Nanobody mutations against ribosomal protein L35Ae

The target was eukaryotic ribosomal protein L35Ae, or a domain of it: MTRLYTKGRILSHTRGKRNTHPTTSLIQLEGVATKQETGFYLGKKIAYVYRAQRAIKGSKIRIIWGKVTRPHGNTGVVRAKFRVNLPPRTFGASCRVMLYPSNI

The starting nanobody, numbered sequentially along the chain, was: QVQLQESGGGLVQAGGSLRLSCAASGRTSDIIEEGWFRQAPGTEREFVAAIIVLDLNTYYADSVKGRFTISIDKAKNTVYLQMNSLKPEDTAVYYCAAEVFLPDDSFRDYWGQGTQVTVSS

Computed backbone of the complex, before any changes:
Amino acid sequence: MTRLYTKGRILSHTRGKRNTHPTTSLIQLEGVATKQETGFYLGKKIAYVYRAQRAIKGSKIRIIWGKVTRPHGNTGVVRAKFRVNLPPRTFGASCRVMLYPSNI
Amino acid sequence: QVQLQESGGGLVQAGGSLRLSCAASGRTSDIIEEGWFRQAPGTEREFVAAIIVLDLNTYYADSVKGRFTISIDKAKNTVYLQMNSLKPEDTAVYYCAAEVFLPDDSFRDYWGQGTQVTVSS
């Protein structure tokens, strides 16, 4: 059955020159074991979805959007950039790579 | 915990228009994305259109861009697919799908039963 998304798991940030840019997160893609397999996911949107304490327009659900940018290593990990810094407790959390829509 | 009911399918001549509806019930406040897929006989189910409920951004398969429009009426918990300039190759069973973010922070897909669209030449 076709899915709207593929699961990912947030592993960590890559190290930068300064800690003022959390520009890259490492994402383990579910069911992806090799660098070659990651190619399908490049350019796809990725969502970190969470619940907040307060509702906005009737919903406590929030999304932090990002984009899969490039492969990382050879074991099915990709790099992604999110629009805002992910909170530290997101390490190990699930996220979603949107299979549709396609490239921007 | 989410139920989806499609309606509006039928027989239409090529060049015609049809509007599908997908009524959602249950825990609809947990829905984060709704979309339409279609399946013609002997093929795999393919993506048609989707809308992200929280920001109302819409997405379309290349084969339907400019002809199909997805929209949502949040008050009625209903998603619509307006299909214009229909072609025989649009003939398929159309399925509504919703992705839900559950209270345990997991994701789950729900699917409707499908509605037949037949476009005659």

All structures and outcomes here were predicted, and none rests on a binding measurement.

The first step changed Pro103 to Arg in the binder's CDR3 and was predicted to be neutral. Proline only grazed the target's Arg51, and the longer, charged arginine did no more. The starting design remained the template, the best design so far and the basis for the next step.

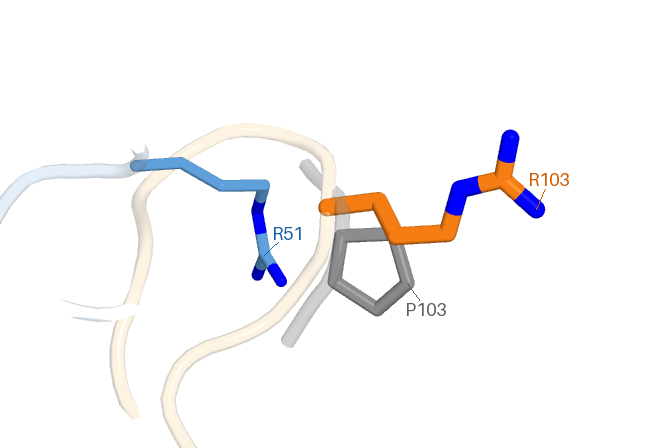
Pro103 to Arg near target Arg51, with the old side chain in gray, the new one in orange and target residues in blue. In every panel, a dashed line is a polar contact in that particular model; the text follows the consensus of the predictions, so the two can differ.

Next, Leu54 to Ile in CDR2 was combined with Asp105 to Asn in CDR3. The pair was predicted to be harmless but was not kept. Isoleucine lay against the target's Ile61 and Ile63, as leucine had. Asp105 had no stable partner, and asparagine merely brushed target Ser94. The binder's Tyr59 also picked up a contact with target Ser102, to no evident benefit.

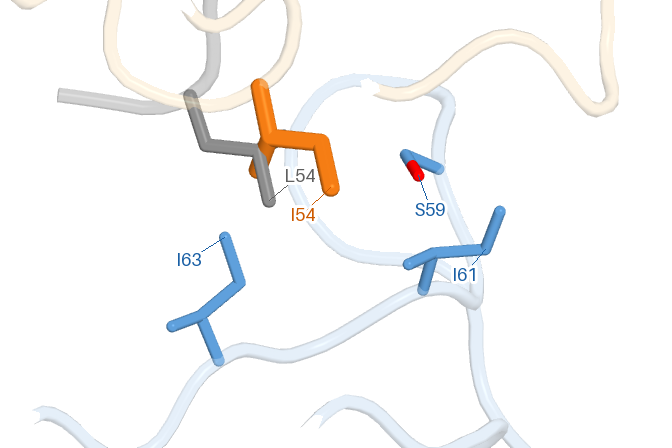
Leu54 to Ile with target Ser59, Ile61 and Ile63.

Glu99 to Tyr and Phe101 to Trp, made together in CDR3, gave a poorer predicted binder. Glu99 had rested against target Tyr5 and formed a salt bridge with Arg96. Tyrosine spread over the target's Leu4, Tyr5, Arg96 and Met98, but offered Arg96 a hydrogen bond in place of the charge pair. Tryptophan kept the contacts of Phe101 with target Val49, Tyr50, Arg51 and Ile61, including a backbone hydrogen bond to Arg51. The lost salt bridge or the added bulk may have been responsible, and the step could not separate them. Both mutations were dropped.

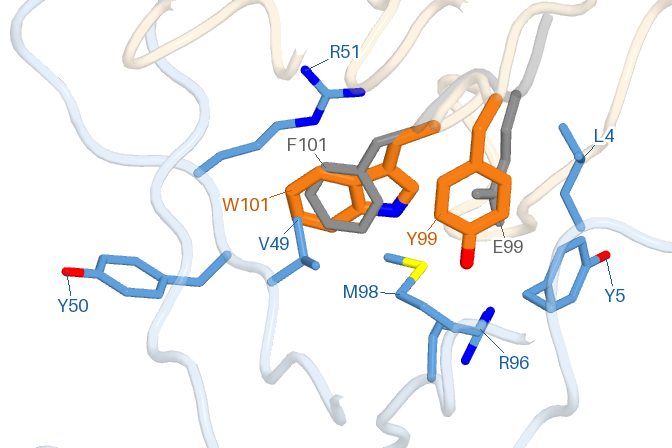
Glu99 to Tyr and Phe101 to Trp among target Leu4, Tyr5, Val49, Tyr50, Arg51, Arg96 and Met98.

On its own, Leu54 to Ile was predicted to be neutral. The two isomers met the same target residues, Ile61 and Ile63, which suggested that this hydrophobic patch was indifferent to where the side chain branched. The template was unchanged.

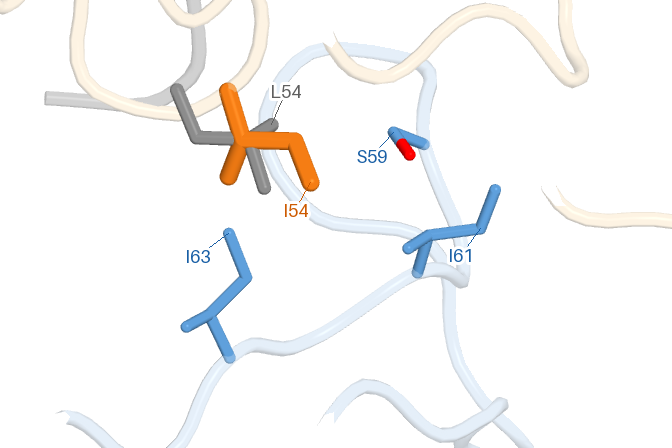
Leu54 to Ile beside target Ser59, Ile61 and Ile63.

The following step paired Glu33 to Ile in CDR1 with Leu54 to Ile, and the result was superior by the score. Glu33 had touched target Leu4 and formed a salt bridge with Arg96, whereas isoleucine settled against Met1 and Leu4. The binder shifted on the target, and Ile54 now met Arg62 and Ile63. In the binder's framework, Phe37 reached target Met1, Glu44 formed a salt bridge with Arg3, and Arg45 made a backbone hydrogen bond to that same arginine. Binder Tyr59 lost a hydrogen bond to target Lys45.

Since Leu54 to Ile had been neutral alone, Ile33 was the likely source of the gain, perhaps because a nonpolar side chain suited the surroundings of target Leu4 better than a carboxylate. Both mutations entered the template.

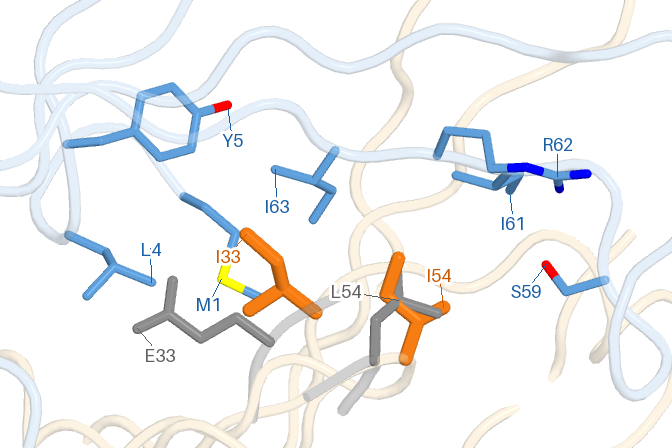
Glu33 to Ile and Leu54 to Ile with target Met1, Leu4, Tyr5, Ser59, Ile61, Arg62 and Ile63.

Pro103 to Arg, repeated on this template, was predicted to be harmless. Where proline had made only slight contact with target Arg51, arginine brought a second positive charge close to it. Any repulsion seemed too small to matter, but nothing was gained and proline stayed.

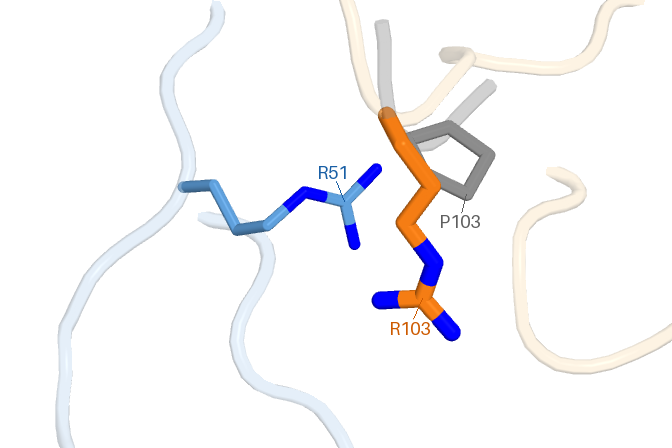
Pro103 to Arg next to target Arg51.

Changing Asp109 to Gly in CDR3 was predicted to be beneficial. Aspartate had leaned on target Met1 and hydrogen-bonded to its backbone, while glycine made no lasting contact. The binder's Ile33 and Phe37 also let go of Met1, and its Arg45 lost the bond to target Arg3. In exchange, binder Ile54 regained target Ile61 and binder Phe107 reached Tyr5. The local contacts did not explain the gain, though removing the aspartate may have let the binder sit better on the target's strands. Gly109 was carried forward.

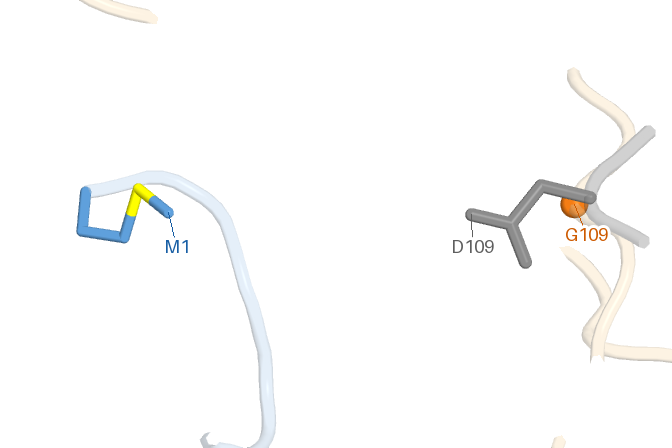
Asp109 to Gly near target Met1.

With Phe101 to Met, the design was inferior by the score. Methionine preserved the backbone hydrogen bond to target Arg51 and the contacts with Val49, Tyr50 and Ile61, but no longer lay against Arg51. A flexible chain probably covered this site less fully than a flat ring. Binder Phe107 also lost target Tyr5, and new contacts elsewhere, including a restored salt bridge from Glu99 to target Arg96, did not compensate. The template kept phenylalanine.

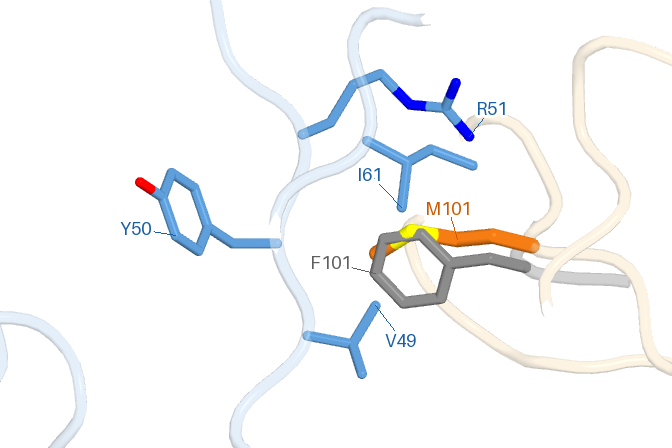
Phe101 to Met among target Val49, Tyr50, Arg51 and Ile61.

Phe107 to Leu, also in CDR3, was predicted to be neutral and was not adopted. The smaller side chain held on to target Tyr5 and Arg96 and gave up Val49. Neither the ring nor that last contact appeared essential at this position.

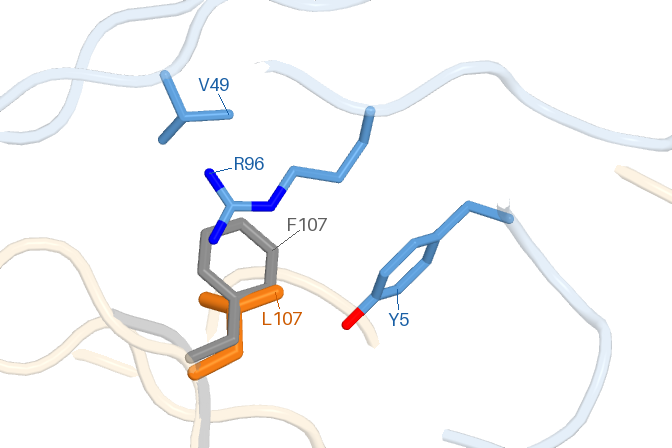
Phe107 to Leu with target Tyr5, Val49 and Arg96.

Leu102 to Met together with Pro103 to Val made neither a better nor a poorer predicted binder. Both positions only skimmed target Arg51 before and after, so these CDR3 side chains probably contributed little. The template stood.

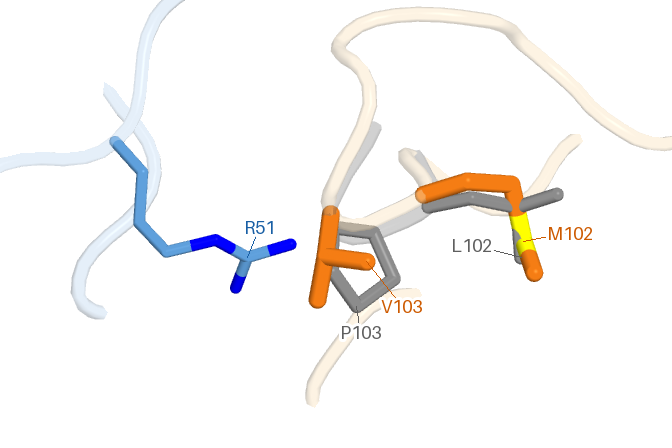
Leu102 to Met and Pro103 to Val beside target Arg51.

Asn57 to Asp in CDR2, combined with Phe101 to Pro, was predicted to be severely deleterious. Asn57 had made faint contact with target Lys45 and Trp65, and aspartate formed a salt bridge with the lysine. Proline, however, retained only Ile61 of the target residues around Phe101, and the backbone hydrogen bond to Arg51 disappeared. With no amide hydrogen and a constrained backbone, proline was the more plausible cause, although neither mutation was tested alone. Both were discarded.

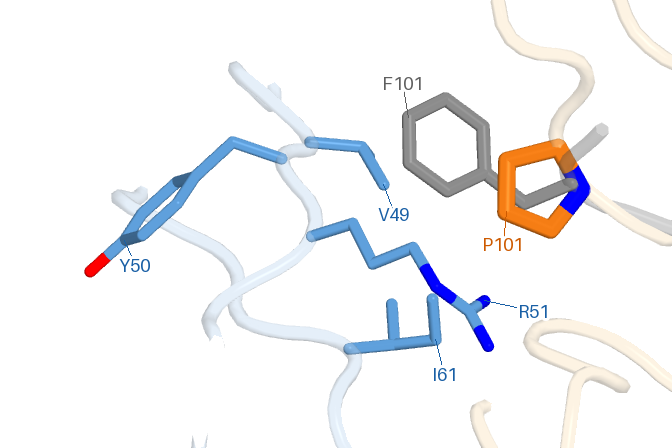
Phe101 to Pro with target Val49, Tyr50, Arg51 and Ile61.

The step from Tyr59 to Asp in CDR2 yielded a much poorer predicted binder. In the template, tyrosine lay against the target's Leu4, Met98 and Tyr100 and hydrogen-bonded to Lys45. Aspartate turned that bond into a salt bridge and still touched Tyr100, but lost Leu4 and Met98. Binder Ala50 also came away from target Leu4. A charge pair with an exposed lysine was apparently no substitute for a ring covering nonpolar surface, and Tyr59 was retained.

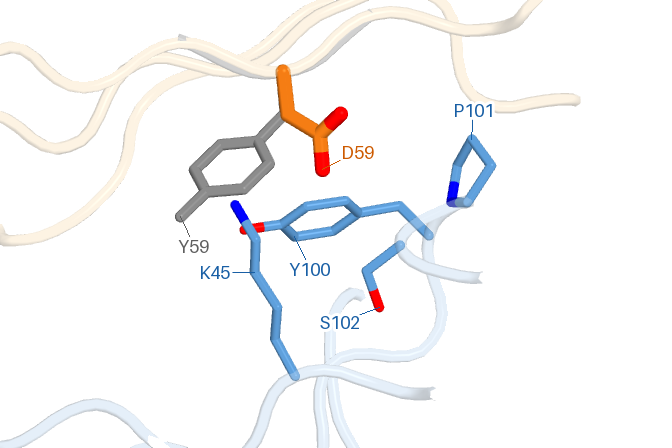
Tyr59 to Asp, with the old binder laid onto the new pose, near target Lys45, Tyr100, Pro101 and Ser102.

Glu99 to Met was predicted to be very harmful. Glutamate had both touched and hydrogen-bonded to target Tyr5. Methionine contacted Tyr5 and Leu4 but lost the bond, and the binder moved, so that its Ile33, Phe47 and Ala50 all left target Leu4. Read with the earlier tyrosine variant, this suggested that the carboxylate helped position the binder beside the target's Tyr5 and Arg96 in a way that extra nonpolar contact could not. Glutamate stayed in the template.

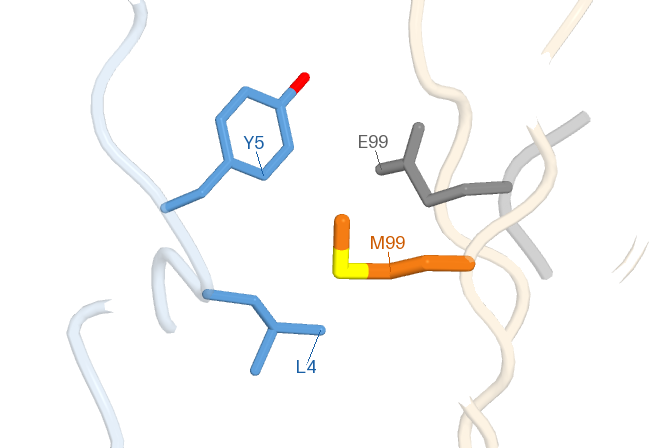
Glu99 to Met with target Leu4 and Tyr5.

Gly109 to Trp produced a better predicted binder. Where glycine had offered the target nothing, tryptophan lay against Tyr5 and hydrogen-bonded to it. Binder Phe107 gave up target Tyr5 and Arg96, while binder Ile32 gained Val49. In CDR2, Tyr59 reached target Pro101, and Thr58 formed a hydrogen bond between its backbone and that of target Asn103. The indole, a broad ring with a hydrogen-bond donor, seemed well matched to a tyrosine partner. This design became the template.

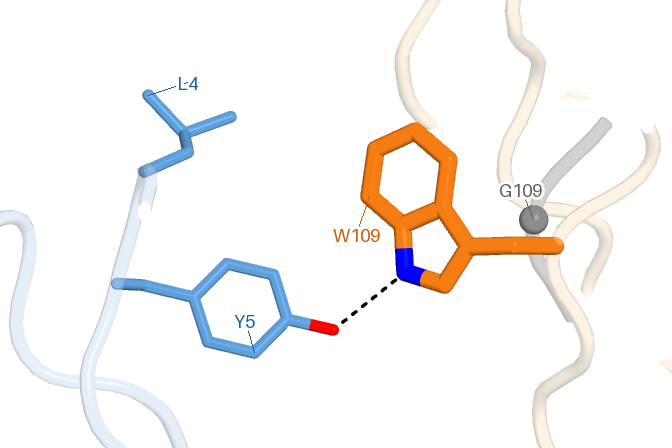
Gly109 to Trp beside target Leu4 and Tyr5.

Phe101 to Thr was predicted to be deleterious and was not kept. The short polar side chain only brushed the target's Val49, Arg51 and Arg96. The close contacts of the ring were gone, along with the backbone hydrogen bond to Arg51, and binder Phe107 traded target Val49 for Ser94 and Arg96. Threonine was probably too small to fill the site.

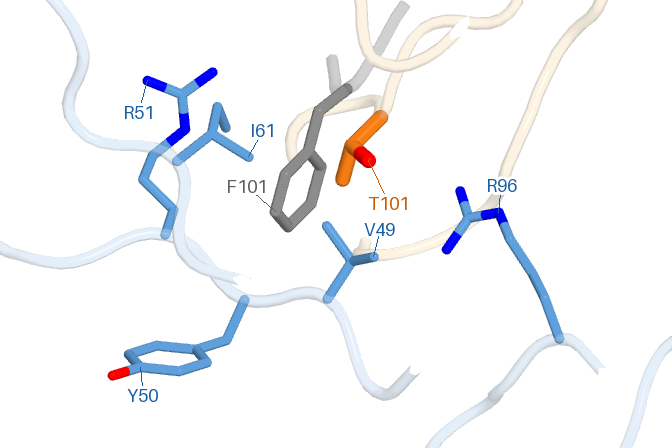
Phe101 to Thr among target Val49, Tyr50, Arg51, Ile61 and Arg96.

Replacing Asp105 with Ile left the design level by the score. On this template aspartate formed a salt bridge with target Arg51, while isoleucine found no stable partner. The backbone hydrogen bond from binder Leu102 to Arg51 also went. Both interactions seemed dispensable, perhaps because they were exposed to solvent, but with no gain the template kept Asp105.

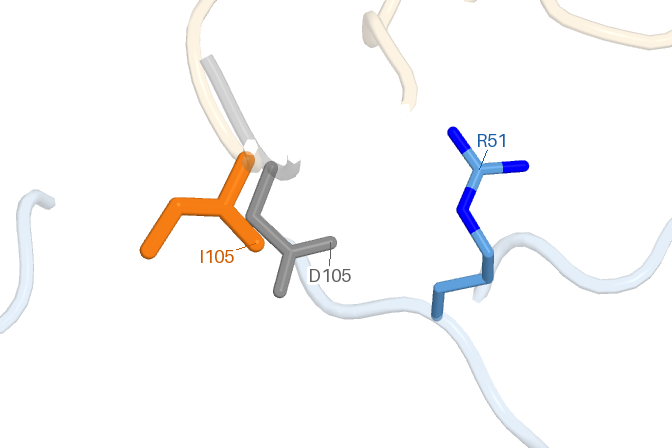
Asp105 to Ile near target Arg51.

In CDR2, Ile52 to Asp was predicted to be harmless. Isoleucine had rested on target Trp65, and aspartate made only glancing contact with Ile63 and Trp65. Binder Ile33 lost target Tyr5 and binder Ile54 lost Arg62, while Phe107 regained target Arg96. The contacts did not show why trading a hydrophobic side chain for a charge cost so little. The mutation was not carried forward.

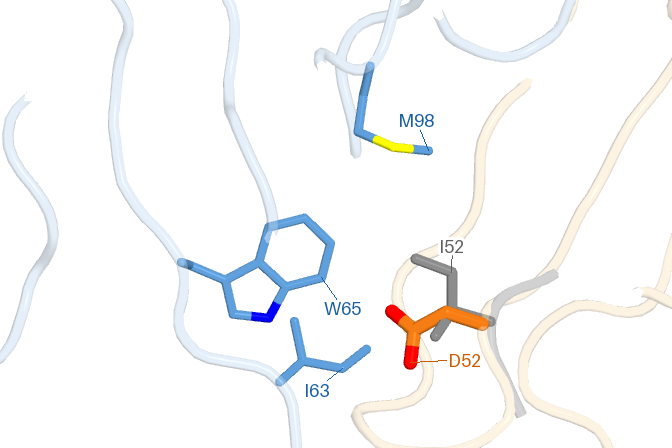
Ile52 to Asp with target Ile63, Trp65 and Met98.

Phe101 to Met was then combined with Leu102 to Gly, and the pair was predicted to be neutral. This time methionine lay against target Tyr50, Arg51 and Ile61 but missed Val49, and binder Ile32 lost Ile61. Positions 101 and 102 both kept their backbone hydrogen bonds to target Arg51, which required no side chain at 102. Methionine may have fared better than before because it maintained contact with Arg51, but both its neighbor and the template differed, so the cause was uncertain. Neither mutation was adopted.

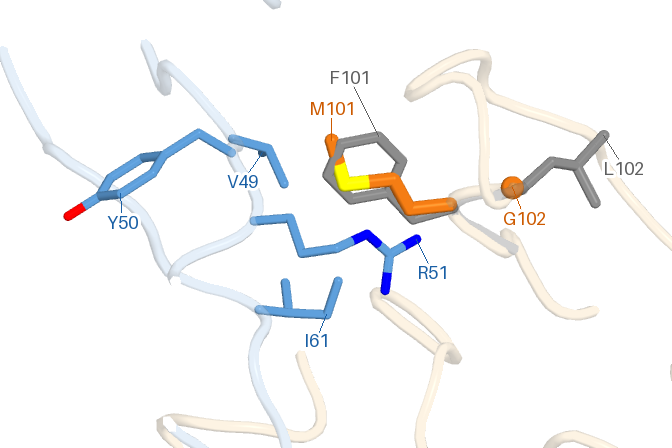
Phe101 to Met and Leu102 to Gly with target Val49, Tyr50, Arg51 and Ile61.

The best design overall was the template carrying Glu33 to Ile, Leu54 to Ile and Asp109 to Trp, the last reached by way of glycine. It was far superior to the start by the score, and its interface was predicted with confidence.

Its sequence was: QVQLQESGGGLVQAGGSLRLSCAASGRTSDIIIEGWFRQAPGTEREFVAAIIVIDLNTYYADSVKGRFTISIDKAKNTVYLQMNSLKPEDTAVYYCAAEVFLPDDSFRWYWGQGTQVTVSS

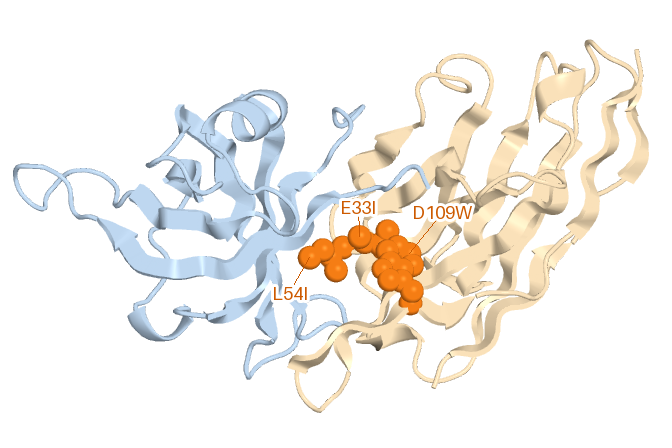
The final complex, with the target in pale blue, the binder in pale orange and the side chains that differ from the start as orange spheres.

Against this target, the predictions favored nonpolar and aromatic cover of the N-terminal segment and neighboring strands, held in place by a few polar bonds. Binder position 101 did best with phenylalanine across target Val49, Tyr50, Arg51 and Ile61, with its backbone bonded to Arg51. Tyrosine was favored at 59 over target Leu4, Met98 and Tyr100, and glutamate at 99 beside target Tyr5 and Arg96. Tryptophan at 109 suited target Tyr5, and isoleucine at 33 appeared to suit Leu4. Either leucine or isoleucine served at 54 against target Ile61 and Ile63, while binder positions 52, 102, 103, 105 and 107 tolerated the substitutions tried without benefiting from them.

The predictions argued against a small residue at 101, loss of the carboxylate at 99, aspartate at 109, and giving up the ring at 59 for a salt bridge to target Lys45. They generally favored keeping the target's nonpolar surface covered over adding charge pairs with its basic residues.